# Replacements in a minibinder against a WYL domain-containing protein

The target was a WYL domain-containing protein from Alphaproteobacteria.

Target sequence: MEELICKAIQRRTRISFMYKGVRREVEPHLLGYDFRGKLTLSAWQLQGNSEEGFRNFHISEIAGIARGLIGFPRPRPGYNPNDQTIPQVVCRLGLHQVT

Starting binder sequence: MNVEEEKKKYEEKKKAALKSGNIEEFEAEMGKFLLEVIKEAEFEEAKEILEELLDAFSEVQGKERLKILDRLFELVMKYLEKKEKKKKKKKN

In silico complex, binder last:
């Protein structure tokens, strides 16, 4: 799972998965270990249980992960590549736009 | 642990973080502190609720995260005060 997520971040592709009983579609931005030592995905949620915006997902609770075909050209507003609540980064989105 | 002293420290650090704009660093520090308190204090019935709030805190970003942290801190301090009262009653 870690490798799939890091590839999606690197290639800037949307992913989908089940999380706590709800299907999520997200734009993955950062994968790292949070302050509790849990491997955590920081992503912009497009579709899920609440309004669009950044959420953290513990990857141990992710099921049925799949890469989509739709990309995203740039980081979403509010992306923090240095989020102190996830101090140990595994992989993260660069701030530059790709085409 | 002195609950009143911890309440003062929390409010002082939160105020400083809001001024400087380093709220995420404050949140990470306090989340780690509260995790340690929950692990070490034997909060029998309350442990599950506190761990659920800690999970909610870790899953949310933005303005709502600080609100959850305030609630979590408040409840942890409340249950610590309850434990101190129970210890004093047993000594009587």
């Amino acid at each position: 799972m870690e490798e799939l997520i890091c590839k999606a971040i690197q290639r800037r592709t949307r992913i989908s998965f089940m999380y706590k009983g709800v299907r999520r579609e997200v734009e993955p931005h950062l994968l790292g270990y949070d302050f509790r030592g849990k491997l955590t995905l920081s992503a912009w949620q497009l579709q899920g249980n609440s309004e669009e915006g950044f959420r953290n997902f513990h990857i141990s609770e992710i099921a049925g992960i799949a890469r989509g075909l739709i990309g995203f050209p740039r980081p979403r507003p509010g992306y923090n590549p240095n989020d102190q609540t996830i101090p140990q980064v595994v992989c993260r989105l660069g701030l530059h736009q790709v085409t | 642990m002195n609950v009143e002293e911890e309440k003062k420290k929390y409010e002082e650090k939160k105020k400083a973080a809001l001024k400087s704009g380093n709220i995420e660093e404050f949140e990470a520090e306090m989340g780690k502190f509260l995790l340690e308190v929950i692990k070490e204090a034997e909060f029998e019935e309350a442990k599950e609720i506190l761990e659920e709030l800690l999970d909610a805190f870790s899953e949310v970003q933005g303005k709502e995260r600080l609100k959850i942290l305030d609630r979590l801190f408040e409840l942890v301090m409340k249950y610590l005060e309850k434990k101190e009262k129970k210890k004093k009653k047993k000594k009587n």

All structures and outcomes here were computed predictions about the interface, not measurements.

## 1. A28G and L35Y

In the starting binder, the first reference, helix 2 placed A28 against target Q84 and T85, and L35 against target R36. With A28G and L35Y, the modelled interface improved greatly, and this mutant became the reference.

Binder Y35 reached target F35 as well as R36, G28 only grazed the target, and binder E24 lost its hydrogen bond to target N80. Broader aromatic packing or reduced crowding may have helped, but neither replacement was tested alone here.

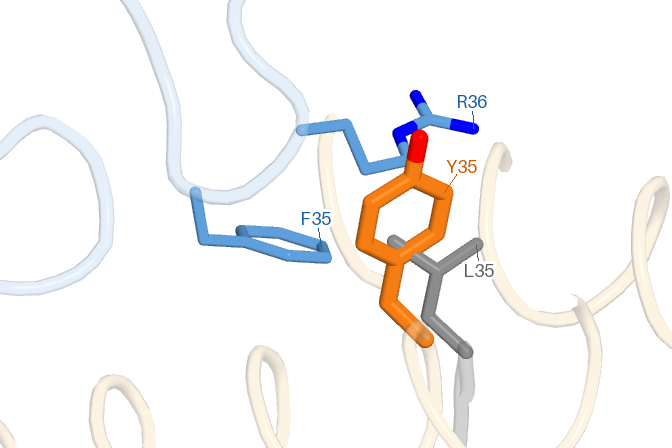
L35Y beside target F35 and R36, with the old side chain gray, the new one orange and target residues blue. The close-ups each come from a single predicted structure, whose polar contacts are dashed; some don't hold up in repeat predictions, and the text doesn't count them.

## 2. E24R

Binder E24, in helix 2, lightly touched target N80, D83 and Q84. Arginine here brought a large predicted loss. It rested against target N80 but formed no salt bridge with D83, perhaps because it was too long for this loop.

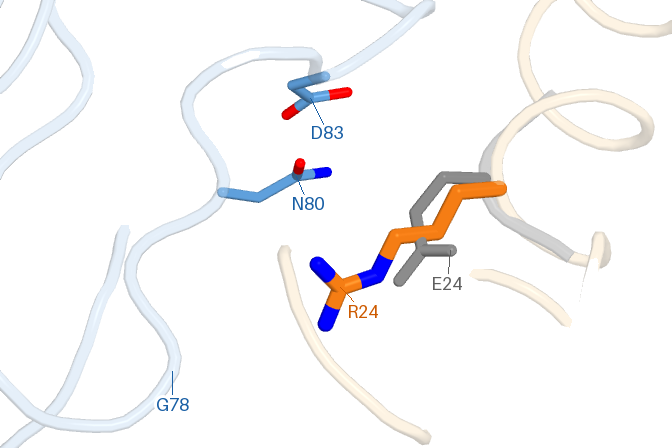
E24R near target G78, N80 and D83.

## 3. E24N

The same glutamate, loosely touching the target loop, was changed to asparagine. The modelled interface improved, and E24N was carried forward.

Binder N24 hydrogen-bonded to target N80, D83 and the backbone of Q84, although binder R65 lost its salt bridge to target D83. A short, neutral amide can both donate and accept hydrogen bonds, which probably suited this polar loop better than either long, charged side chain.

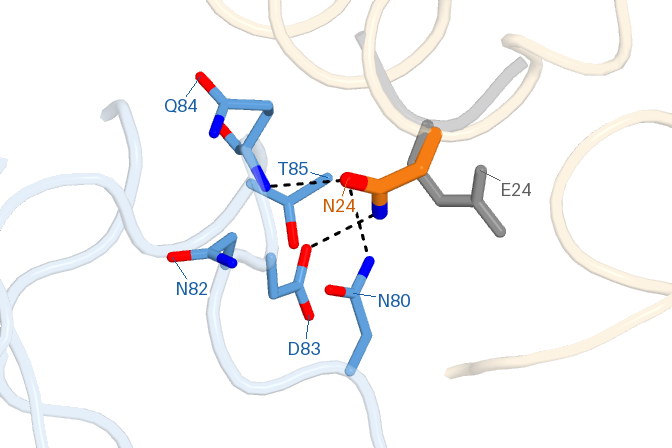
E24N with target N80, N82, D83, Q84 and T85.

## 4. M30K and L54E

Binder M30, in helix 2, had no consistent target contact, while L54, in helix 3, lay against target F35 and R36. Introducing M30K and L54E caused a large predicted loss, and the binder could not be placed reliably. The charges may have disturbed interface packing or the binder's own fold.

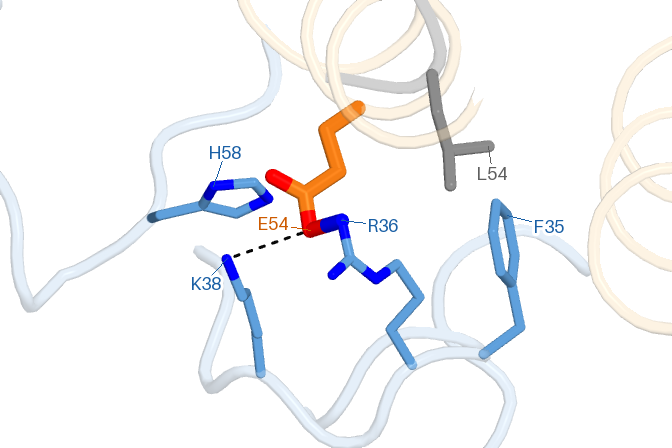
L54E near target F35, R36, K38 and H58.

## 5. G31M

Methionine replaced binder G31, a helix 2 residue that just brushed target F35. The modelled interface deteriorated sharply. M31 packed against that ring, but binder E59 lost its packing with target H58. The extra bulk may have shifted the helices, so a new contact need not be a useful one.

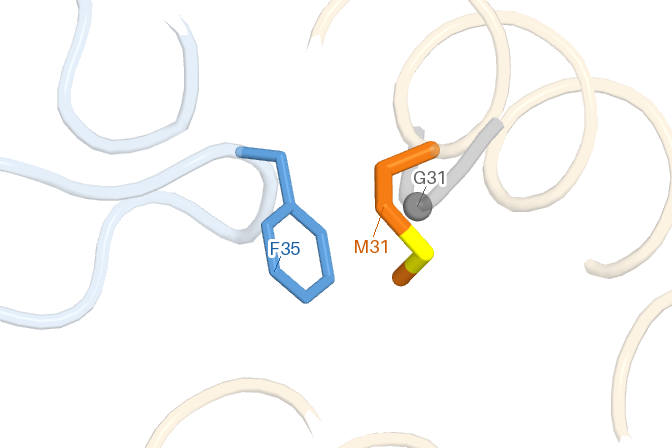
G31M beside target F35.

## 6. Y35A

Y35A removed the binder ring that lay against target F35 and R36. The modelled interface was essentially unchanged, and the reference kept tyrosine. Alanine still touched both residues, suggesting that the ring was dispensable and that A28G may have mattered in the first mutant.

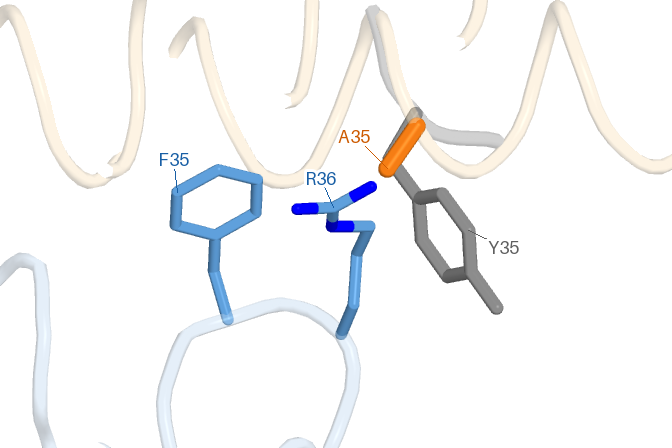
Y35A beside target F35 and R36.

## 7. E59K and Q61A

Binder E59, in helix 3, formed a salt bridge with target K20, hydrogen-bonded to Y19 and packed against Y19 and H58. In the following loop, binder Q61 hydrogen-bonded to target S42 and N56. Together, E59K and Q61A gave a large predicted loss.

Lysine paired with target E61 but faced the positive K20, while alanine retained only packing against target F54. Repulsion and lost hydrogen bonds could both have contributed.

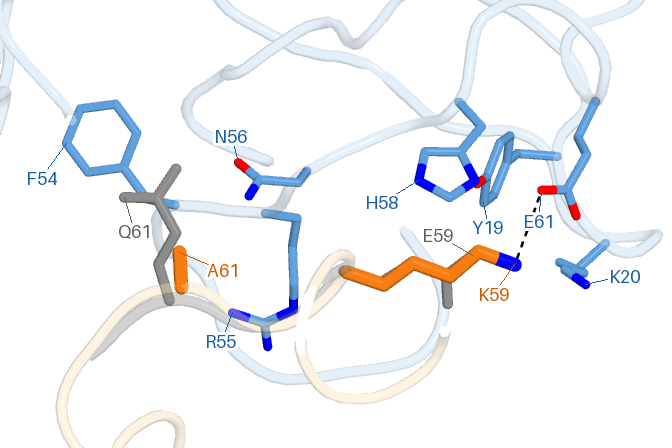
E59K and Q61A with target Y19, K20, F54, N56 and E61.

## 8. Y35Q and L54F

Binder Y35 and L54 both contacted target F35 and R36. With Y35Q and L54F, the modelled interface deteriorated. Glutamine kept both partners, whereas phenylalanine kept only target R36. Since position 35 had tolerated alanine, a poor fit at 54 seemed the likelier cause.

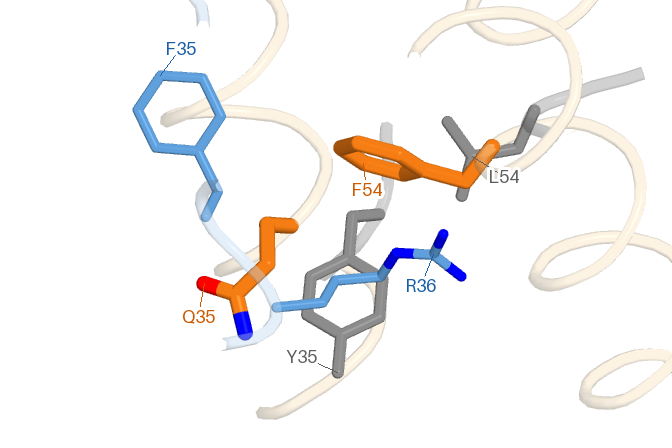
Y35Q and L54F beside target F35 and R36.

## 9. K32F and Q61F

Phenylalanine replaced both binder K32, which grazed target F35 from helix 2, and binder Q61, the partner of target S42 and N56. A large predicted loss followed. Binder F32 added little contact, and F61 lay against target F54, R55 and N56 without the former hydrogen bonds. Packing was probably a poor substitute for those bonds.

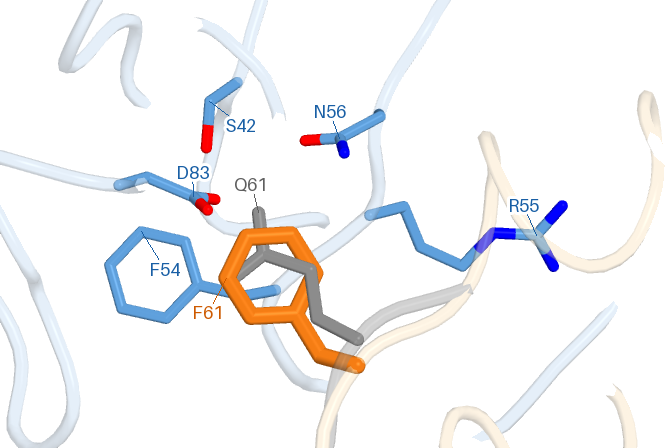
Q61F among target S42, F54, R55 and N56.

## 10. G31W and R65T

Binder G31 sat near target F35, and R65, in helix 4, hydrogen-bonded to target T85. Under G31W and R65T, the modelled interface deteriorated severely, leaving no dependable arrangement of the complex. Crowding by tryptophan would fit the G31M result, though R65T may also have contributed.

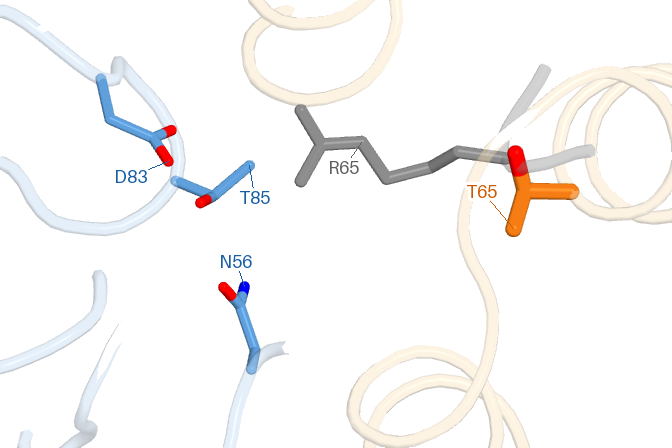
R65T near target N56, D83 and T85.

## 11. Y35E and E59Q

Y35E altered the binder's contact with target F35 and R36, while E59Q neutralized its partner for target K20. The predicted loss was large.

Binder E35 preserved the packing, and Q59 still hydrogen-bonded to target Y19, but the salt bridge to K20 disappeared. This suggested that the charge at 59 mattered, although a cost from Y35E could not be excluded.

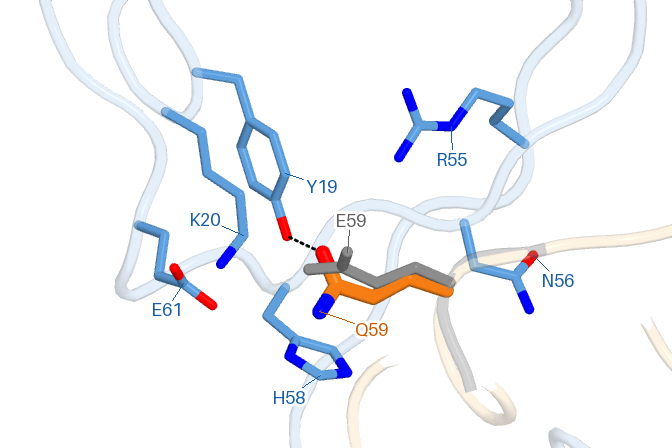
E59Q with target Y19, K20, N56 and H58.

## 12. E27Y and D55Q

Binder E27, in helix 2, skimmed target T85, while D55, in helix 3, formed salt bridges with target K20, R36 and K38. E27Y and D55Q left the modelled interface about level, and neither was kept.

Tyrosine remained peripheral, glutamine hydrogen-bonded to target R36, H58 and E61, and binder N24 lost bonds to the target loop. The new contacts may have offset those lost.

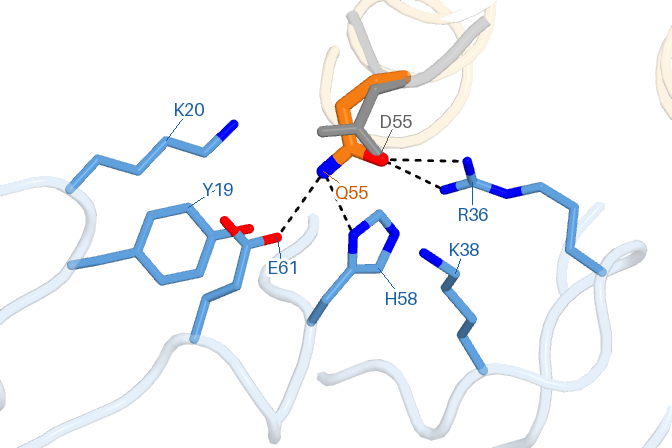
D55Q among target K20, R36, K38, H58 and E61.

## 13. E27N and E59Y

E27N changed the binder's marginal contact with target T85, and E59Y changed its partner for target Y19 and K20. The result was a predicted loss.

Binder N27 made no lasting contact. Y59 packed against target Y19, R55 and F57 and hydrogen-bonded to target R24. These additions apparently did not make up for the missing salt bridge and the bonds that binder N24 lost to target N80 and D83.

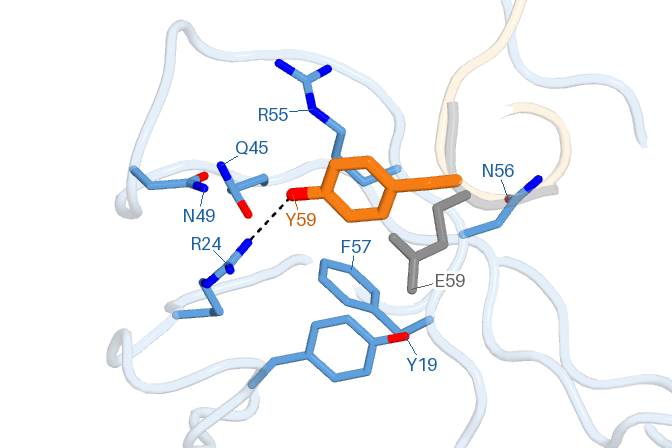
E59Y with target Y19, R24, R55 and F57.

## 14. G31Y and S58F

Binder G31 and S58 both bordered target F35, and S58, in helix 3, also hydrogen-bonded to target R36 and H58. The modelled interface deteriorated greatly with G31Y and S58F.

Both rings found contacts, including target D34, but the serine's side-chain bonds vanished and binder L54 lost its packing against target F35 and R36. The rings probably needed more room than this region offered.

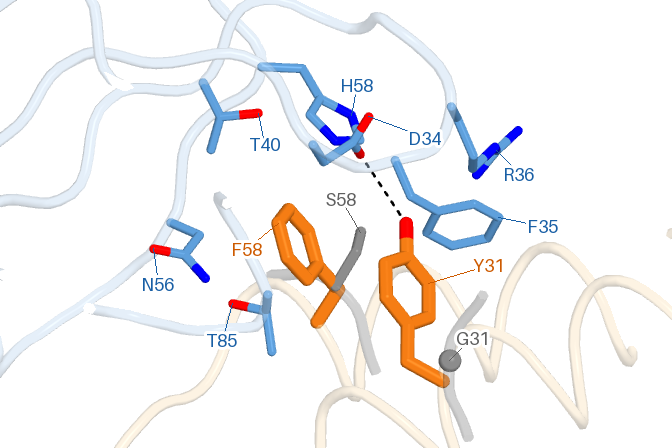
S58F and G31Y among target D34, F35, R36, N56 and H58.

## 15. K32H and R65V

Binder K32 lightly touched target F35, and R65 bonded to target T85. Changing them to histidine and valine produced a large predicted loss. The complex could not be modelled with confidence, so contacts offered no explanation. Valine's low helix propensity may have played a part.

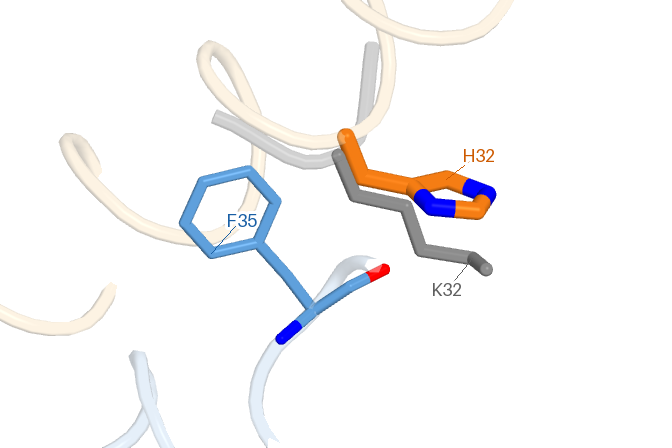
K32H near target F35, with the mutant laid onto the earlier design's pose.

## 16. E27V and K32R

Binder E27 and K32 made only glancing contact with target T85 and F35, respectively. With E27V and K32R, the modelled interface deteriorated steeply. Arginine packed against target F35, valine had no regular partner, and binder N24 lost its bonds to target N80 and D83. Helix 2 may have shifted, but the local contacts did not explain so large a loss.

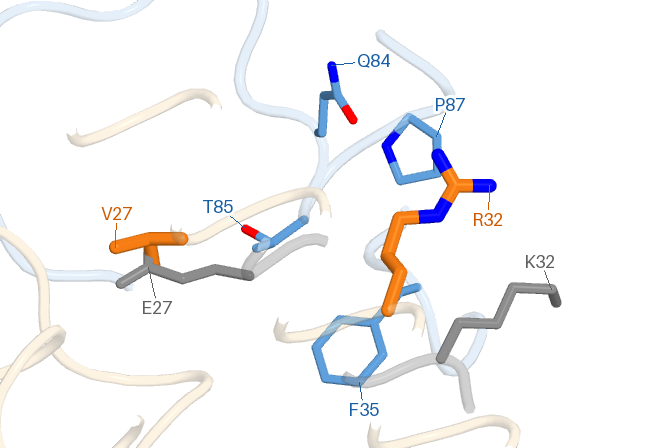
K32R and E27V near target F35, Q84, T85 and P87.

## 17. Y35E and E59I

Y35E, beside target F35 and R36, was paired with E59I, at the binder position facing target Y19 and K20. This mutant showed a large predicted loss. Binder E35 gained a salt bridge to target R36 but left F35, and binder I59 lost both target Y19 and K20. Removing the carboxylate at 59 was again a plausible, though not isolated, cause.

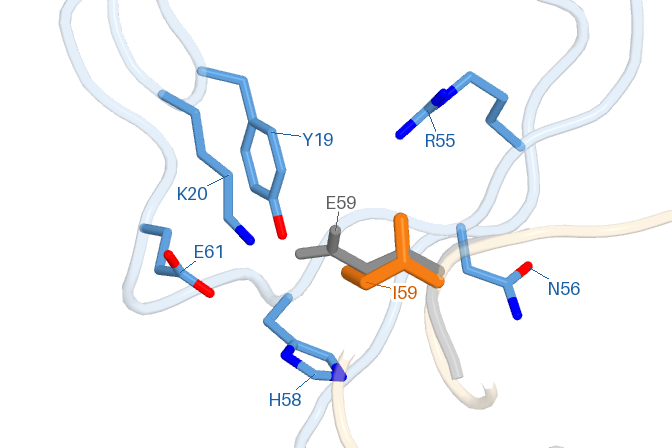
E59I with target Y19, K20, N56 and H58.

## 18. E44R and R65Q

Binder E44, in helix 3, had no persistent target contact, while R65 hydrogen-bonded to target T85. E44R and R65Q yielded a predicted gain, and this mutant became the reference.

Binder R44 likewise lacked a partner, and Q65 only brushed target N56 and T85. The contacts did not account for the gain, and neither replacement could be credited alone.

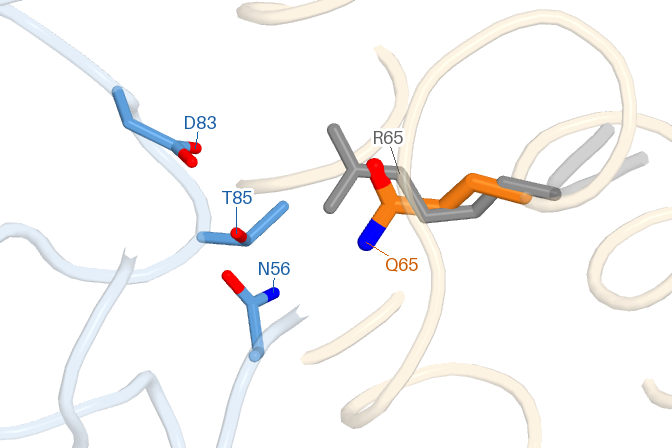
R65Q near target N56, D83 and T85.

## The final design and what the target wants

The best design was mutant 18, carrying E24N, A28G, L35Y, E44R and R65Q. Its interface was confidently modelled and represented a large predicted gain over the start.

Final binder sequence: MNVEEEKKKYEEKKKAALKSGNINEFEGEMGKFLYEVIKEAEFREAKEILEELLDAFSEVQGKEQLKILDRLFELVMKYLEKKEKKKKKKKN

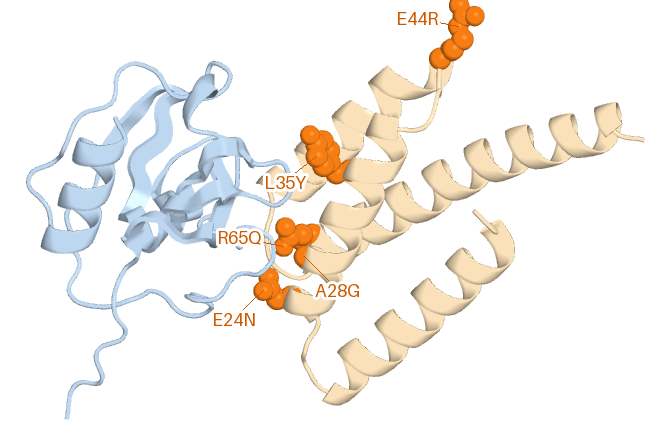
The final complex, with the target pale blue, the binder pale orange and side chains that differ from the start as orange spheres.

The predictions favored preserving the contact face of binder helix 3 and the following loop. There, hydrophobic L54 and F57 packed against target F35, and small, polar S58 bonded to target R36 and H58. Acidic E59 engaged target Y19 and K20, and the amide of Q61 bonded to target S42 and N56. Binder F57 was never varied, and the others changed only in pairs, so their individual importance remained an inference.

In binder helix 2, the predictions favored a short amide at 24 for the target's N80 to Q84 loop, and glycine at 31 and possibly 28. Binder position 35 tolerated alanine, and 55 accepted glutamine alongside E27Y. The changes to avoid, by these predictions, were arginine at 24, bulk at 31 and, less certainly, a ring at 58 or replacement of binder K32, L54, E59 or Q61.